User: What is the target, and how does the starting design sit on it?

Expert: The target is a VRR-NUC domain containing protein from an uncultured Caudovirales phage.

Target sequence: MEMTESEFKDIIIAVAKRYGWLIHHDLPAQNSRGRWGTHIQGDVGFPDLVLLHPVSGKLYIVELKSDKGKLTPGQKRWMMAFENAGIYNTVLKPNDMEYALYLLTNHQI

Starting antibody Fv: VH: QVQLVETGGGLVQPGGSLRLSCEASEINFELLQLTWVRQAPGKGLEWVSLIKPLGKSFLSDSLKGRFTVSRDNSKNTMNLEMNSLRAGDTAVYYCARGPLFNKDVIAVWGQGTTVTVSS VL: AIQLTQSPSSLSASVGDRVTITCQATHDIDDDLNWYQQKPGKAPKLLIYDEDFLMTGVPSRFSGSGFGTTFTFTISSLQPEDIATYFCHQTYDGKSIFGPGTKVEIK

Structure prediction before any mutation:
Amino acid sequence: MEMTESEFKDIIIAVAKRYGWLIHHDLPAQNSRGRWGTHIQGDVGFPDLVLLHPVSGKLYIVELKSDKGKLTPGQKRWMMAFENAGIYNTVLKPNDMEYALYLLTNHQI
Amino acid sequence: QVQLVETGGGLVQPGGSLRLSCEASEINFELLQLTWVRQAPGKGLEWVSLIKPLGKSFLSDSLKGRFTVSRDNSKNTMNLEMNSLRAGDTAVYYCARGPLFNKDVIAVWGQGTTVTVSS
Amino acid sequence: AIQLTQSPSSLSASVGDRVTITCQATHDIDDDLNWYQQKPGKAPKLLIYDEDFLMTGVPSRFSGSGFGTTFTFTISSLQPEDIATYFCHQTYDGKSIFGPGTKVEIK
Repeated sequence: MEMTESEFKDIIIAVAKRYGWLIHHDLPAQNSRGRWGTHIQGDVGFPDLVLLHPVSGKLYIVELKSDKGKLTPGQKRWMMAFENAGIYNTVLKPNDMEYALYLLTNHQI
Repeated sequence: QVQLVETGGGLVQPGGSLRLSCEASEINFELLQLTWVRQAPGKGLEWVSLIKPLGKSFLSDSLKGRFTVSRDNSKNTMNLEMNSLRAGDTAVYYCARGPLFNKDVIAVWGQGTTVTVSS
Repeated sequence: AIQLTQSPSSLSASVGDRVTITCQATHDIDDDLNWYQQKPGKAPKLLIYDEDFLMTGVPSRFSGSGFGTTFTFTISSLQPEDIATYFCHQTYDGKSIFGPGTKVEIK
């Protein structure tokens, strides 16, 4: 049926690992009161994934969303800053699966 | 910085054809979604078409059957084929794209190429 | 059919004045409304996307607000370099539609 953001993320990470990408991502954790959150220092809204291919040298900054998901203000700030720095960045949704797979598998070694 | 350069504009008679080209100086051209937007003299902006990285294209409903958009990743170009041209197609045609993080918004514009359809 | 309207179609104001332009959509488009500036002989420039987010380098005198069907664009203190035509633009559901434009001039 409809793919969740978490299911989509799991697929993207699995494909990236298979094709030799170094991956950084944060996982939410529960605090002692049962609330979910990501423990960070610095500005909120950093993109979900940093993908670096050590052979080709490609660096992609990727935010993953469900098909109806929107960027938070913090995410917009980070993504705009990466674009201004000349670093490729994109938002991927389950409807972008074909493109996402192309991005991860079409690199030069 | 990314530059978008349109070519192929000119004067054409009604019923004629033109091919517009947009060359991008982006090294990751194959990853871009690209858009055509036109502006008739003294008028507002009208979306014409887009083409996605893998080549799927969309056109304005009023232009289907007369216009076709395509891309050639080996030449870093997007093309607009215009057939059965009418006086109402007279406009400046802009090649454009959104910021990488929001493909549907249009942030990068070429300088435009002028199409004039006149007897 | 889906349409955007803008009011006023043109305006004339003094340097330092607050200027407000309204964009009205025929259906609920959430916050998927953008604002562009176009100076004579130039391509349009994106100022604000997703209703209220300013692009890098856009002066803070520009702002946007609204949600759903009614959106406003404000120049808090009009400057001589702000003479332009301003367009709203909706991208809801992947559909790209521009408003008719509002011409802003200095008295």

All structures and effects here come from computation, with no experimental confirmation. Numbering is sequential along each chain; binder residues carry VH or VL, and all others are the target's.

VH Leu31 nestles among Tyr88, Tyr99, Tyr102 and Leu103. VH Leu100 and VH Phe101 cover Met79, Met80, Glu83, Tyr88 and Asn89, while VL aspartates form salt bridges with Lys70 and Lys76. This design is the first baseline.

User: Is binding gained or reduced with VL aspartate 31 to glutamate, aspartate 32 to threonine and phenylalanine 53 to leucine?

Expert: Reduced, the prediction says. Both positions lose their salt bridges to Lys70, and the smaller VL Leu53 keeps Lys76 but no longer reaches Arg77 or Met80. Any of these losses could contribute.

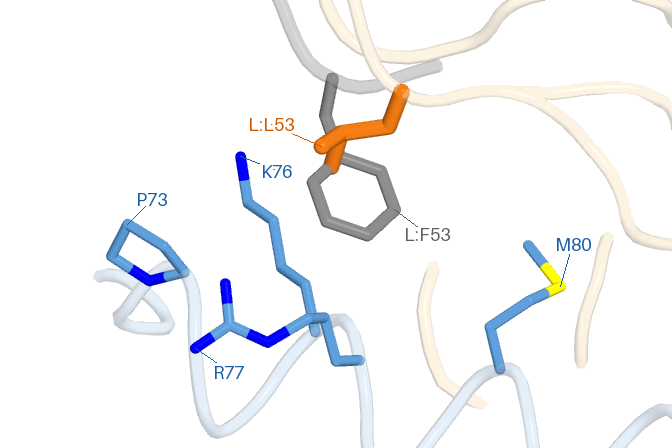
VL phenylalanine 53 to leucine near Lys76, Arg77 and Met80, with old side chains gray, new ones orange and target residues blue. Each close-up shows one of several predicted models, with close polar atoms joined by dashes; some don't hold up in repeat predictions, and the text doesn't count them.

User: What happens to binding with VH asparagine 28 to glutamate and leucine 100 to tyrosine?

Expert: It likely goes up, and this mutant becomes the baseline. Where asparagine had no stable contact, VH Glu28 pairs with Lys58, hydrogen-bonds to Tyr60 and touches Tyr88. VH Tyr100 keeps leucine's contacts, including a backbone hydrogen bond to Glu83, and its larger ring adds Ile87. Either substitution could be responsible.

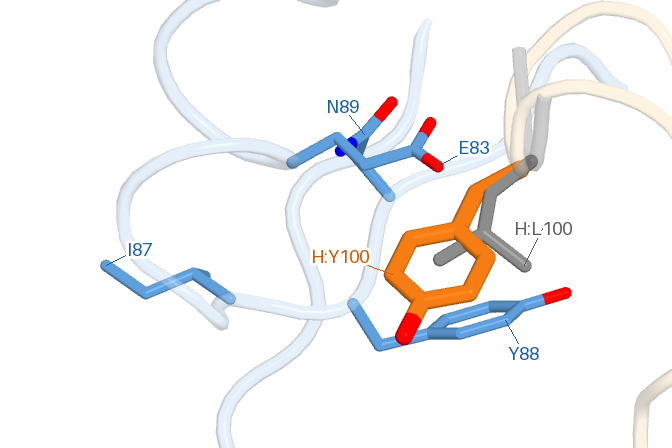
VH leucine 100 to tyrosine beside Glu83, Ile87, Tyr88 and Asn89.

User: With VH tyrosine 100 to lysine, plus VL aspartate 30 to arginine and phenylalanine 53 to aspartate, does the mutant bind more tightly than the baseline?

Expert: No; predicted binding is far weaker. VH Lys100 and VL Asp53 gain salt bridges to Glu83 and Lys76, but give up ring contacts with Ile87, Asn89 and Arg77. VL Arg30 loses aspartate's pairing with Lys70. The new charge pairs apparently cannot cover these losses.

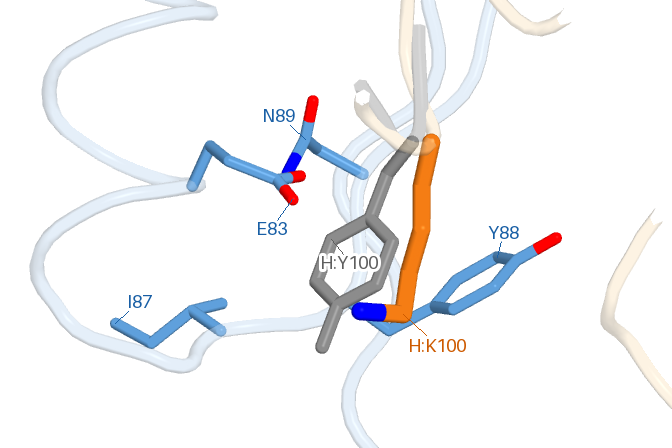
VH tyrosine 100 to lysine beside Glu83, Ile87, Tyr88 and Asn89.

User: What is the expected outcome of VH leucine 32 to alanine, leucine 54 to phenylalanine and proline 99 to glutamine?

Expert: Probably unchanged binding, so the baseline stays. VH Phe54 adds Tyr99 to leucine's contacts with Glu98 and Tyr102. VH position 32 loses only a glancing touch on Tyr88, and VH position 99 still just grazes Glu83.

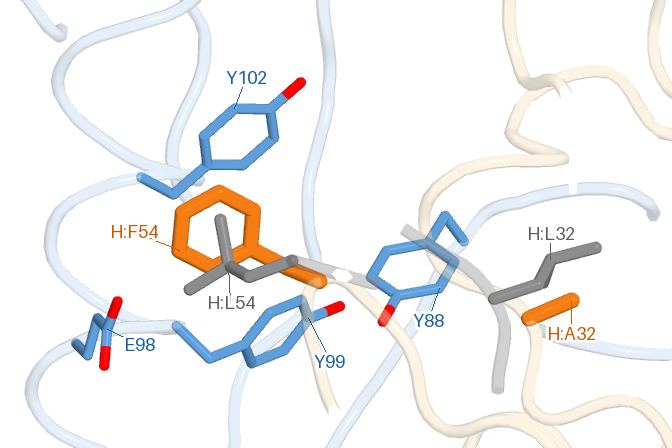
VH leucine 54 to phenylalanine and leucine 32 to alanine, with Tyr88, Glu98, Tyr99 and Tyr102.

User: Does VH tyrosine 100 to arginine with phenylalanine 101 to valine make a stronger binder?

Expert: No, a much weaker one is predicted. VH Arg100 stops lying against Glu83 and Ile87, the short VH Val101 misses Met80, and VH Glu28 loses Tyr60. Removing two neighbouring rings plausibly leaves this largely nonpolar patch poorly covered.

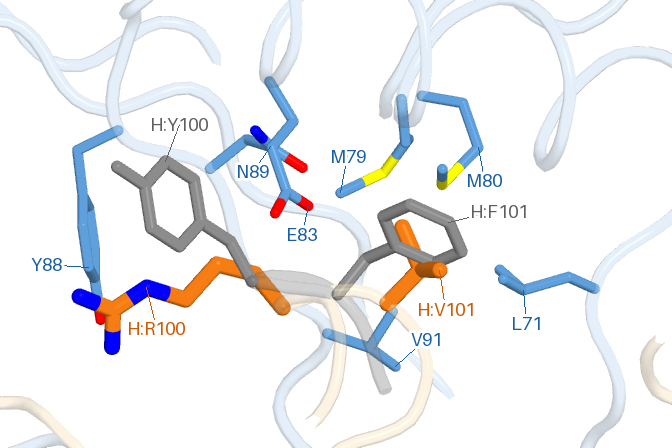
VH tyrosine 100 to arginine and phenylalanine 101 to valine, with Met79, Met80, Glu83 and Tyr88.

User: Does the fit improve with VH leucine 31 to methionine, plus VL aspartate 30 to asparagine and aspartate 32 to isoleucine?

Expert: No, modelled binding worsens. VH Met31 keeps Tyr88 and Leu103 but loses Tyr60, Tyr99 and Tyr102. The VL salt bridges to Lys70 also vanish, leaving a backbone hydrogen bond from VL Asn30.

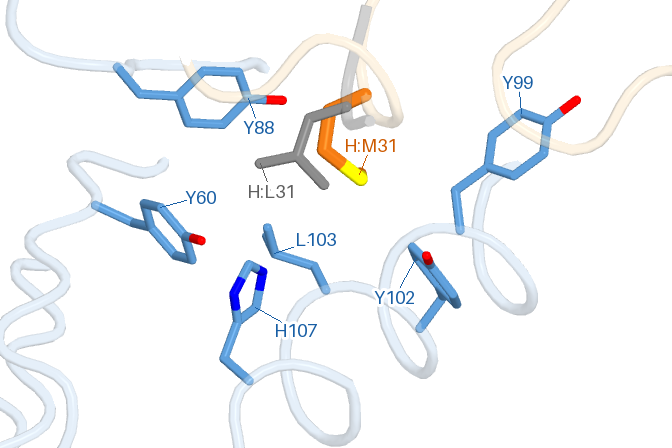
VH leucine 31 to methionine among Tyr60, Tyr88, Tyr99, Tyr102 and Leu103.

User: Is binding gained or reduced with VH leucine 31 to isoleucine and VL aspartate 32 to leucine?

Expert: Neither; it's predicted to be about unchanged, and the baseline stays. VH Ile31 makes fewer contacts than leucine but, unlike methionine, retains Tyr60 and the backbone hydrogen bond to Tyr99. VL Leu32 drops a salt bridge to Lys70, so that particular bridge seems dispensable.

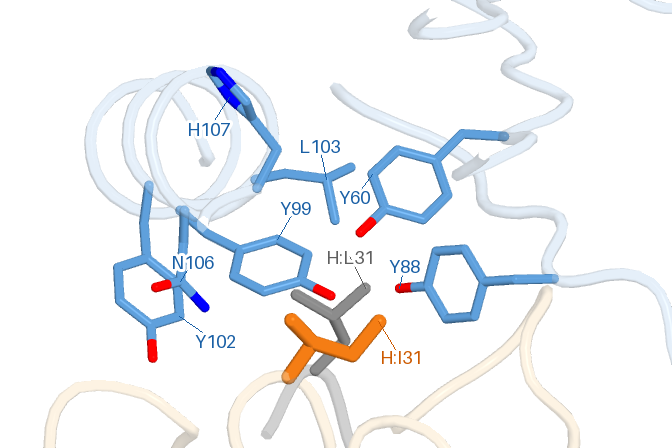
VH leucine 31 to isoleucine among Tyr60, Tyr88, Tyr99 and Leu103.

User: What happens to binding with VL aspartate 50 to histidine and phenylalanine 53 to tryptophan?

Expert: It likely goes down. VL Trp53 adds Met80 to its contacts, but VL His50 only brushes Lys76, where aspartate made a salt bridge. VL Asp32 also lets go of Lys70. The lost charge pairing may outweigh the bigger ring.

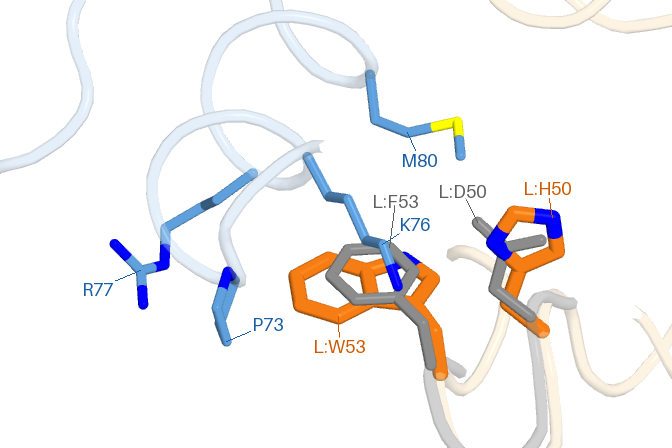
VL phenylalanine 53 to tryptophan and aspartate 50 to histidine, with Lys76, Arg77 and Met80.

User: Does VH glutamate 28 to tyrosine with leucine 32 to tryptophan bind more tightly than the baseline?

Expert: No; computed binding is weaker. VH Tyr28 keeps Tyr88 but gives up Lys58 and Tyr60, and bulky VH Trp32 finds no lasting target contact. This mutant cannot tell us which substitution is costly.

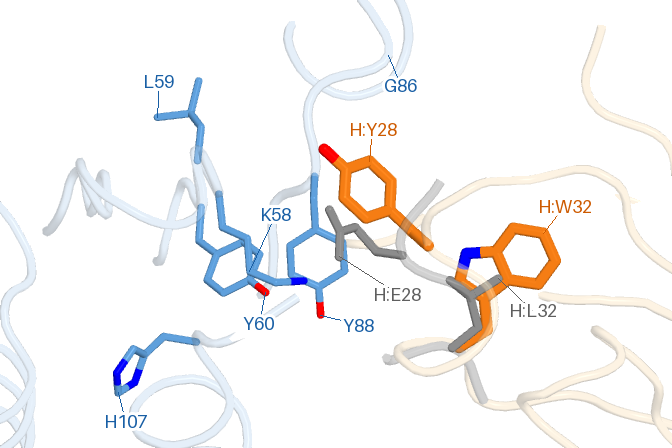
VH glutamate 28 to tyrosine and leucine 32 to tryptophan, with Lys58, Tyr60 and Tyr88.

User: What should we expect from VH leucine 54 to aspartate and tyrosine 100 to lysine?

Expert: Probably greatly diminished binding. VH Asp54 trades leucine's packing for a negative charge near Glu98, which should repel it. VH Lys100 again pairs with Glu83 while losing Ile87 and Asn89. Every mutant with a positive charge there fares far worse, though always alongside other substitutions.

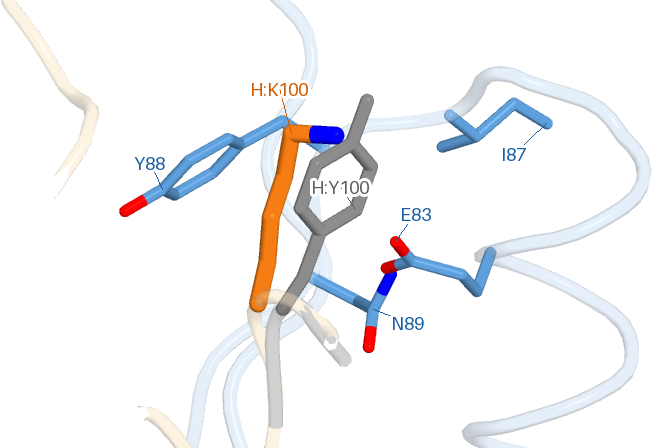
VH tyrosine 100 to lysine, with Glu83, Ile87, Tyr88 and Asn89.

User: Does VH glutamate 28 to tyrosine with VL tyrosine 49 to tryptophan make a stronger binder?

Expert: Yes, stronger by prediction, and it becomes the baseline. VH Tyr28 again leaves Lys58 and Tyr60, but here rests on Tyr88 and hydrogen-bonds to the Gly86 backbone. VL Trp49 touches Lys76 as tyrosine did, and VH Phe101 gains a backbone hydrogen bond with Asn89. The same VH tyrosine thus fares differently with different partners, hinting that VH Trp32 caused the earlier setback.

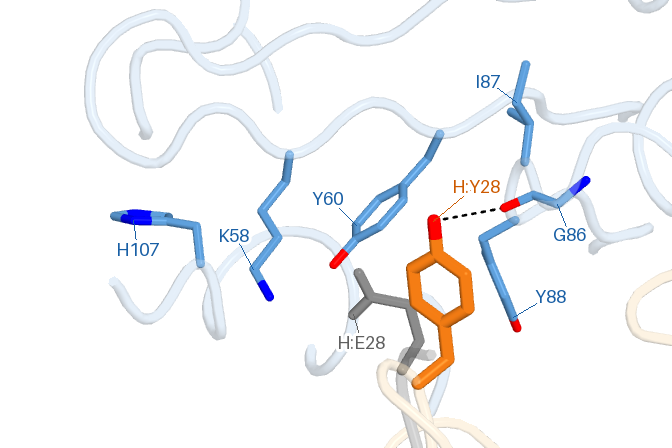
VH glutamate 28 to tyrosine near Lys58, Tyr60, Gly86 and Tyr88.

User: Does the fit improve with VH proline 99 to leucine and phenylalanine 101 to tryptophan, plus VL tryptophan 49 to tyrosine?

Expert: Yes, modelled binding improves, making this the baseline. VH Leu99 lies against Met80 and Glu83, where proline hardly made contact. VH Trp101 keeps phenylalanine's contacts and extends to Leu71 and Lys76, while the restored VL Tyr49 meets Met80 instead of Lys76. Fuller nonpolar coverage of this helix is a plausible cause.

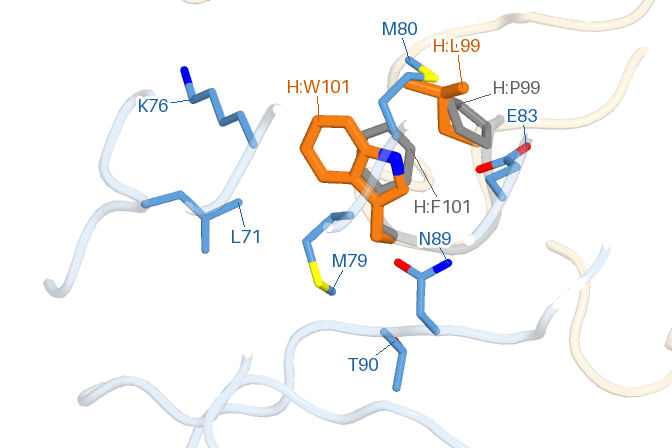
VH phenylalanine 101 to tryptophan and proline 99 to leucine, with Leu71, Lys76, Met80 and Glu83.

User: Is binding gained or reduced with VH glutamate 30 to valine and arginine 97 to aspartate, plus VL threonine 56 to leucine?

Expert: Reduced, as computed. VH Val30 cannot keep the hydrogen bond to Tyr102, and VL Leu56 replaces one to Asn84 with simple packing. VH Asp97 loses arginine's salt bridge to Glu83 and now carries the same charge as that residue.

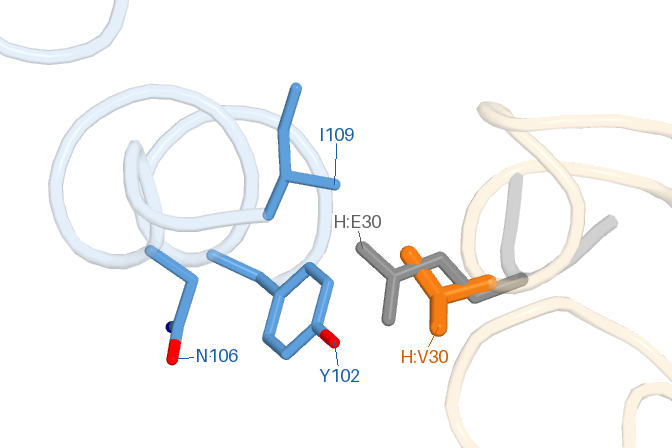
VH glutamate 30 to valine near Tyr102 and Asn106.

User: What happens with VH tyrosine 28 to tryptophan and leucine 99 to valine, plus VL tyrosine 49 to asparagine?

Expert: Binding likely goes down. VH Trp28 adds Tyr60 and VH Val99 keeps leucine's partners, but VL Asn49 no longer reaches Met80. VH Trp101 also loses its backbone bond with Asn89. Those losses may outweigh the gain.

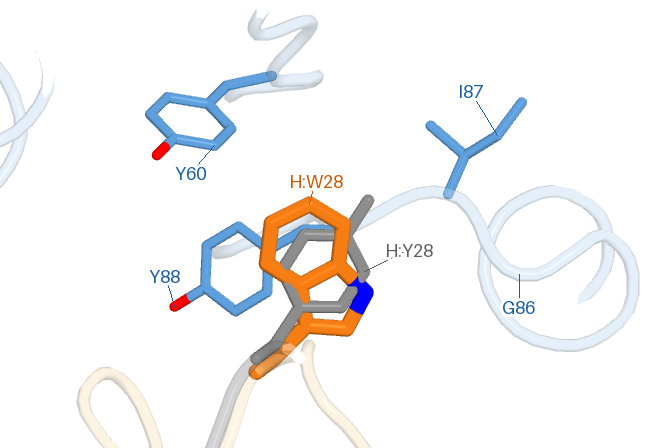
VH tyrosine 28 to tryptophan near Tyr60 and Tyr88.

User: Does VH leucine 31 to serine with proline 53 to asparagine bind more tightly than the baseline?

Expert: No; weaker binding is predicted. VH Ser31 hydrogen-bonds to Tyr99 but loses Tyr60 and Leu103, while VH Asn53 touches Tyr99 as proline did. A small polar residue probably underfills leucine's hydrophobic site.

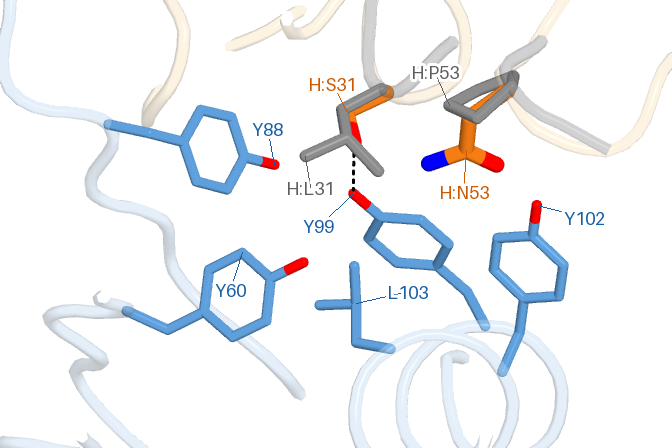
VH leucine 31 to serine and proline 53 to asparagine, with Tyr60, Tyr88, Tyr99 and Leu103.

User: What is the expected outcome of VH tyrosine 28 to alanine, glutamate 30 to aspartate and aspartate 104 to leucine?

Expert: Probably sharply diminished binding. VH Ala28 abandons Tyr88, and VL Asp31 loses a salt bridge to Lys76, although VH Asp30 keeps Tyr102 and adds Asn106. VH position 104 has no stable target contact either way, so contacts cannot explain any part it plays.

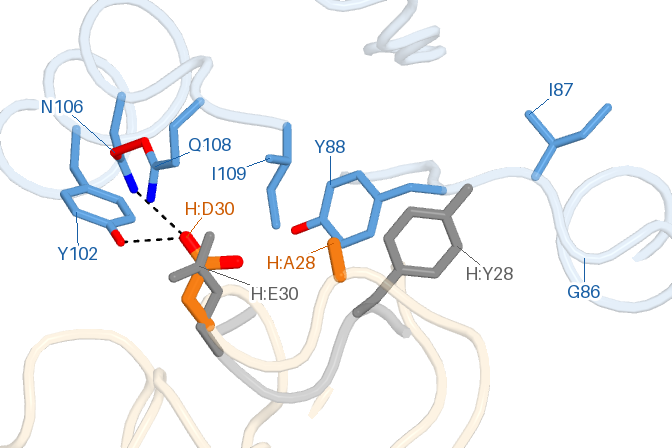
VH glutamate 30 to aspartate and tyrosine 28 to alanine, with Tyr88, Tyr102 and Asn106.

User: Does VL aspartate 30 to glutamate with threonine 56 to isoleucine make a stronger binder?

Expert: No, it's expected to bind about as well, so the baseline stays. VL Glu30 preserves the salt bridge to Lys70. VL Ile56 exchanges a hydrogen bond to Asn84 for packing against Asn84 and Met80, seemingly an even trade.

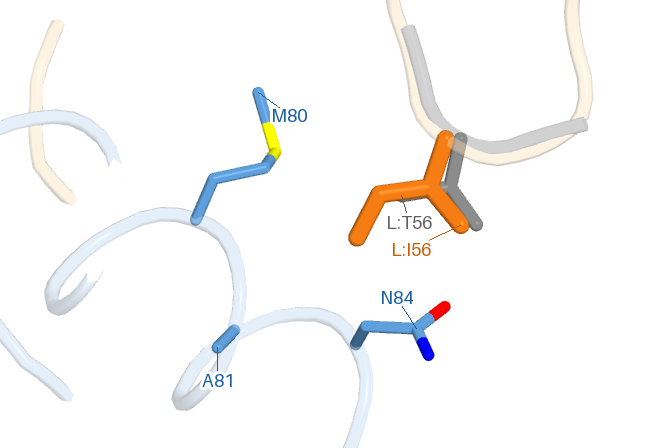
VL threonine 56 to isoleucine near Met80 and Asn84.

User: Does the fit improve with VH glutamate 30 to aspartate and arginine 97 to valine?

Expert: No, predicted binding is essentially unchanged, and the baseline stays. VH Asp30 still hydrogen-bonds to Tyr102. VH Val97 loses the salt bridge to Glu83, suggesting that it is not essential. The tolerance of VH Asp30 also points to VH Ala28 or VH Leu104 for the earlier large drop.

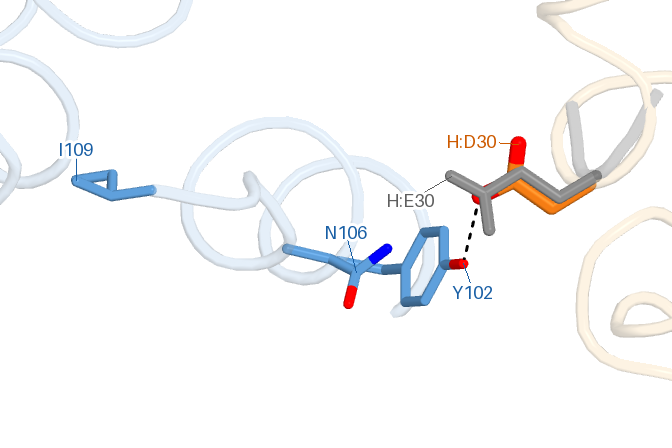
VH glutamate 30 to aspartate near Tyr102 and Asn106.

User: Which design comes out best overall?

Expert: The current baseline, predicted to bind far better than the start, with a confidently modelled interface. It carries VH asparagine 28 to tyrosine, proline 99 to leucine, leucine 100 to tyrosine and phenylalanine 101 to tryptophan.

Final sequence: VH: QVQLVETGGGLVQPGGSLRLSCEASEIYFELLQLTWVRQAPGKGLEWVSLIKPLGKSFLSDSLKGRFTVSRDNSKNTMNLEMNSLRAGDTAVYYCARGLYWNKDVIAVWGQGTTVTVSS VL: AIQLTQSPSSLSASVGDRVTITCQATHDIDDDLNWYQQKPGKAPKLLIYDEDFLMTGVPSRFSGSGFGTTFTFTISSLQPEDIATYFCHQTYDGKSIFGPGTKVEIK

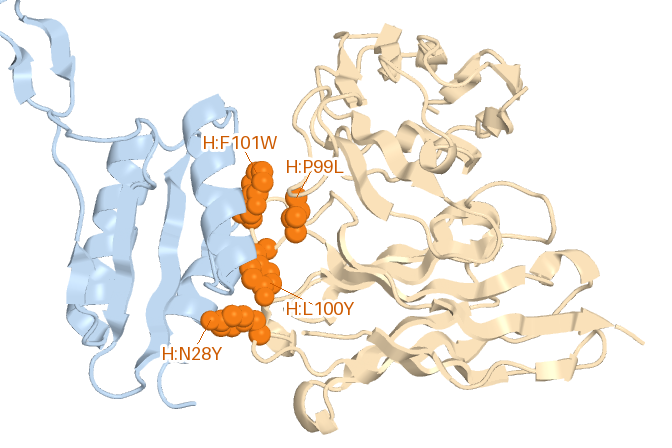
The final complex, target pale blue and binder pale orange, with side chains that differ from the start as orange spheres.

User: What does this target want from a binder?

Expert: The predictions favor large nonpolar and aromatic side chains at the centre: VH Leu99, Tyr100 and Trp101 spread over the Met80 and Glu83 helix and the Tyr88 loop, with a ring at VL 49 nearby. They favor leucine or isoleucine at VH 31, among the target's tyrosines and Leu103, tyrosine at VH 28 against Tyr88, and a hydrophobic residue at VH 54.

Around this core, they favor acids at VL 30 and VL 50 facing Lys70 and Lys76, phenylalanine at VL 53, and an acid at VH 30 that hydrogen-bonds to Tyr102. VH 97, VL 32 and VL 56 seem more forgiving.

They disfavor a positive charge at VH 100, an acid at VH 54 beside Glu98, and small residues at VH 28, 31 or 101. Since every mutant combines substitutions, these preferences remain inferences.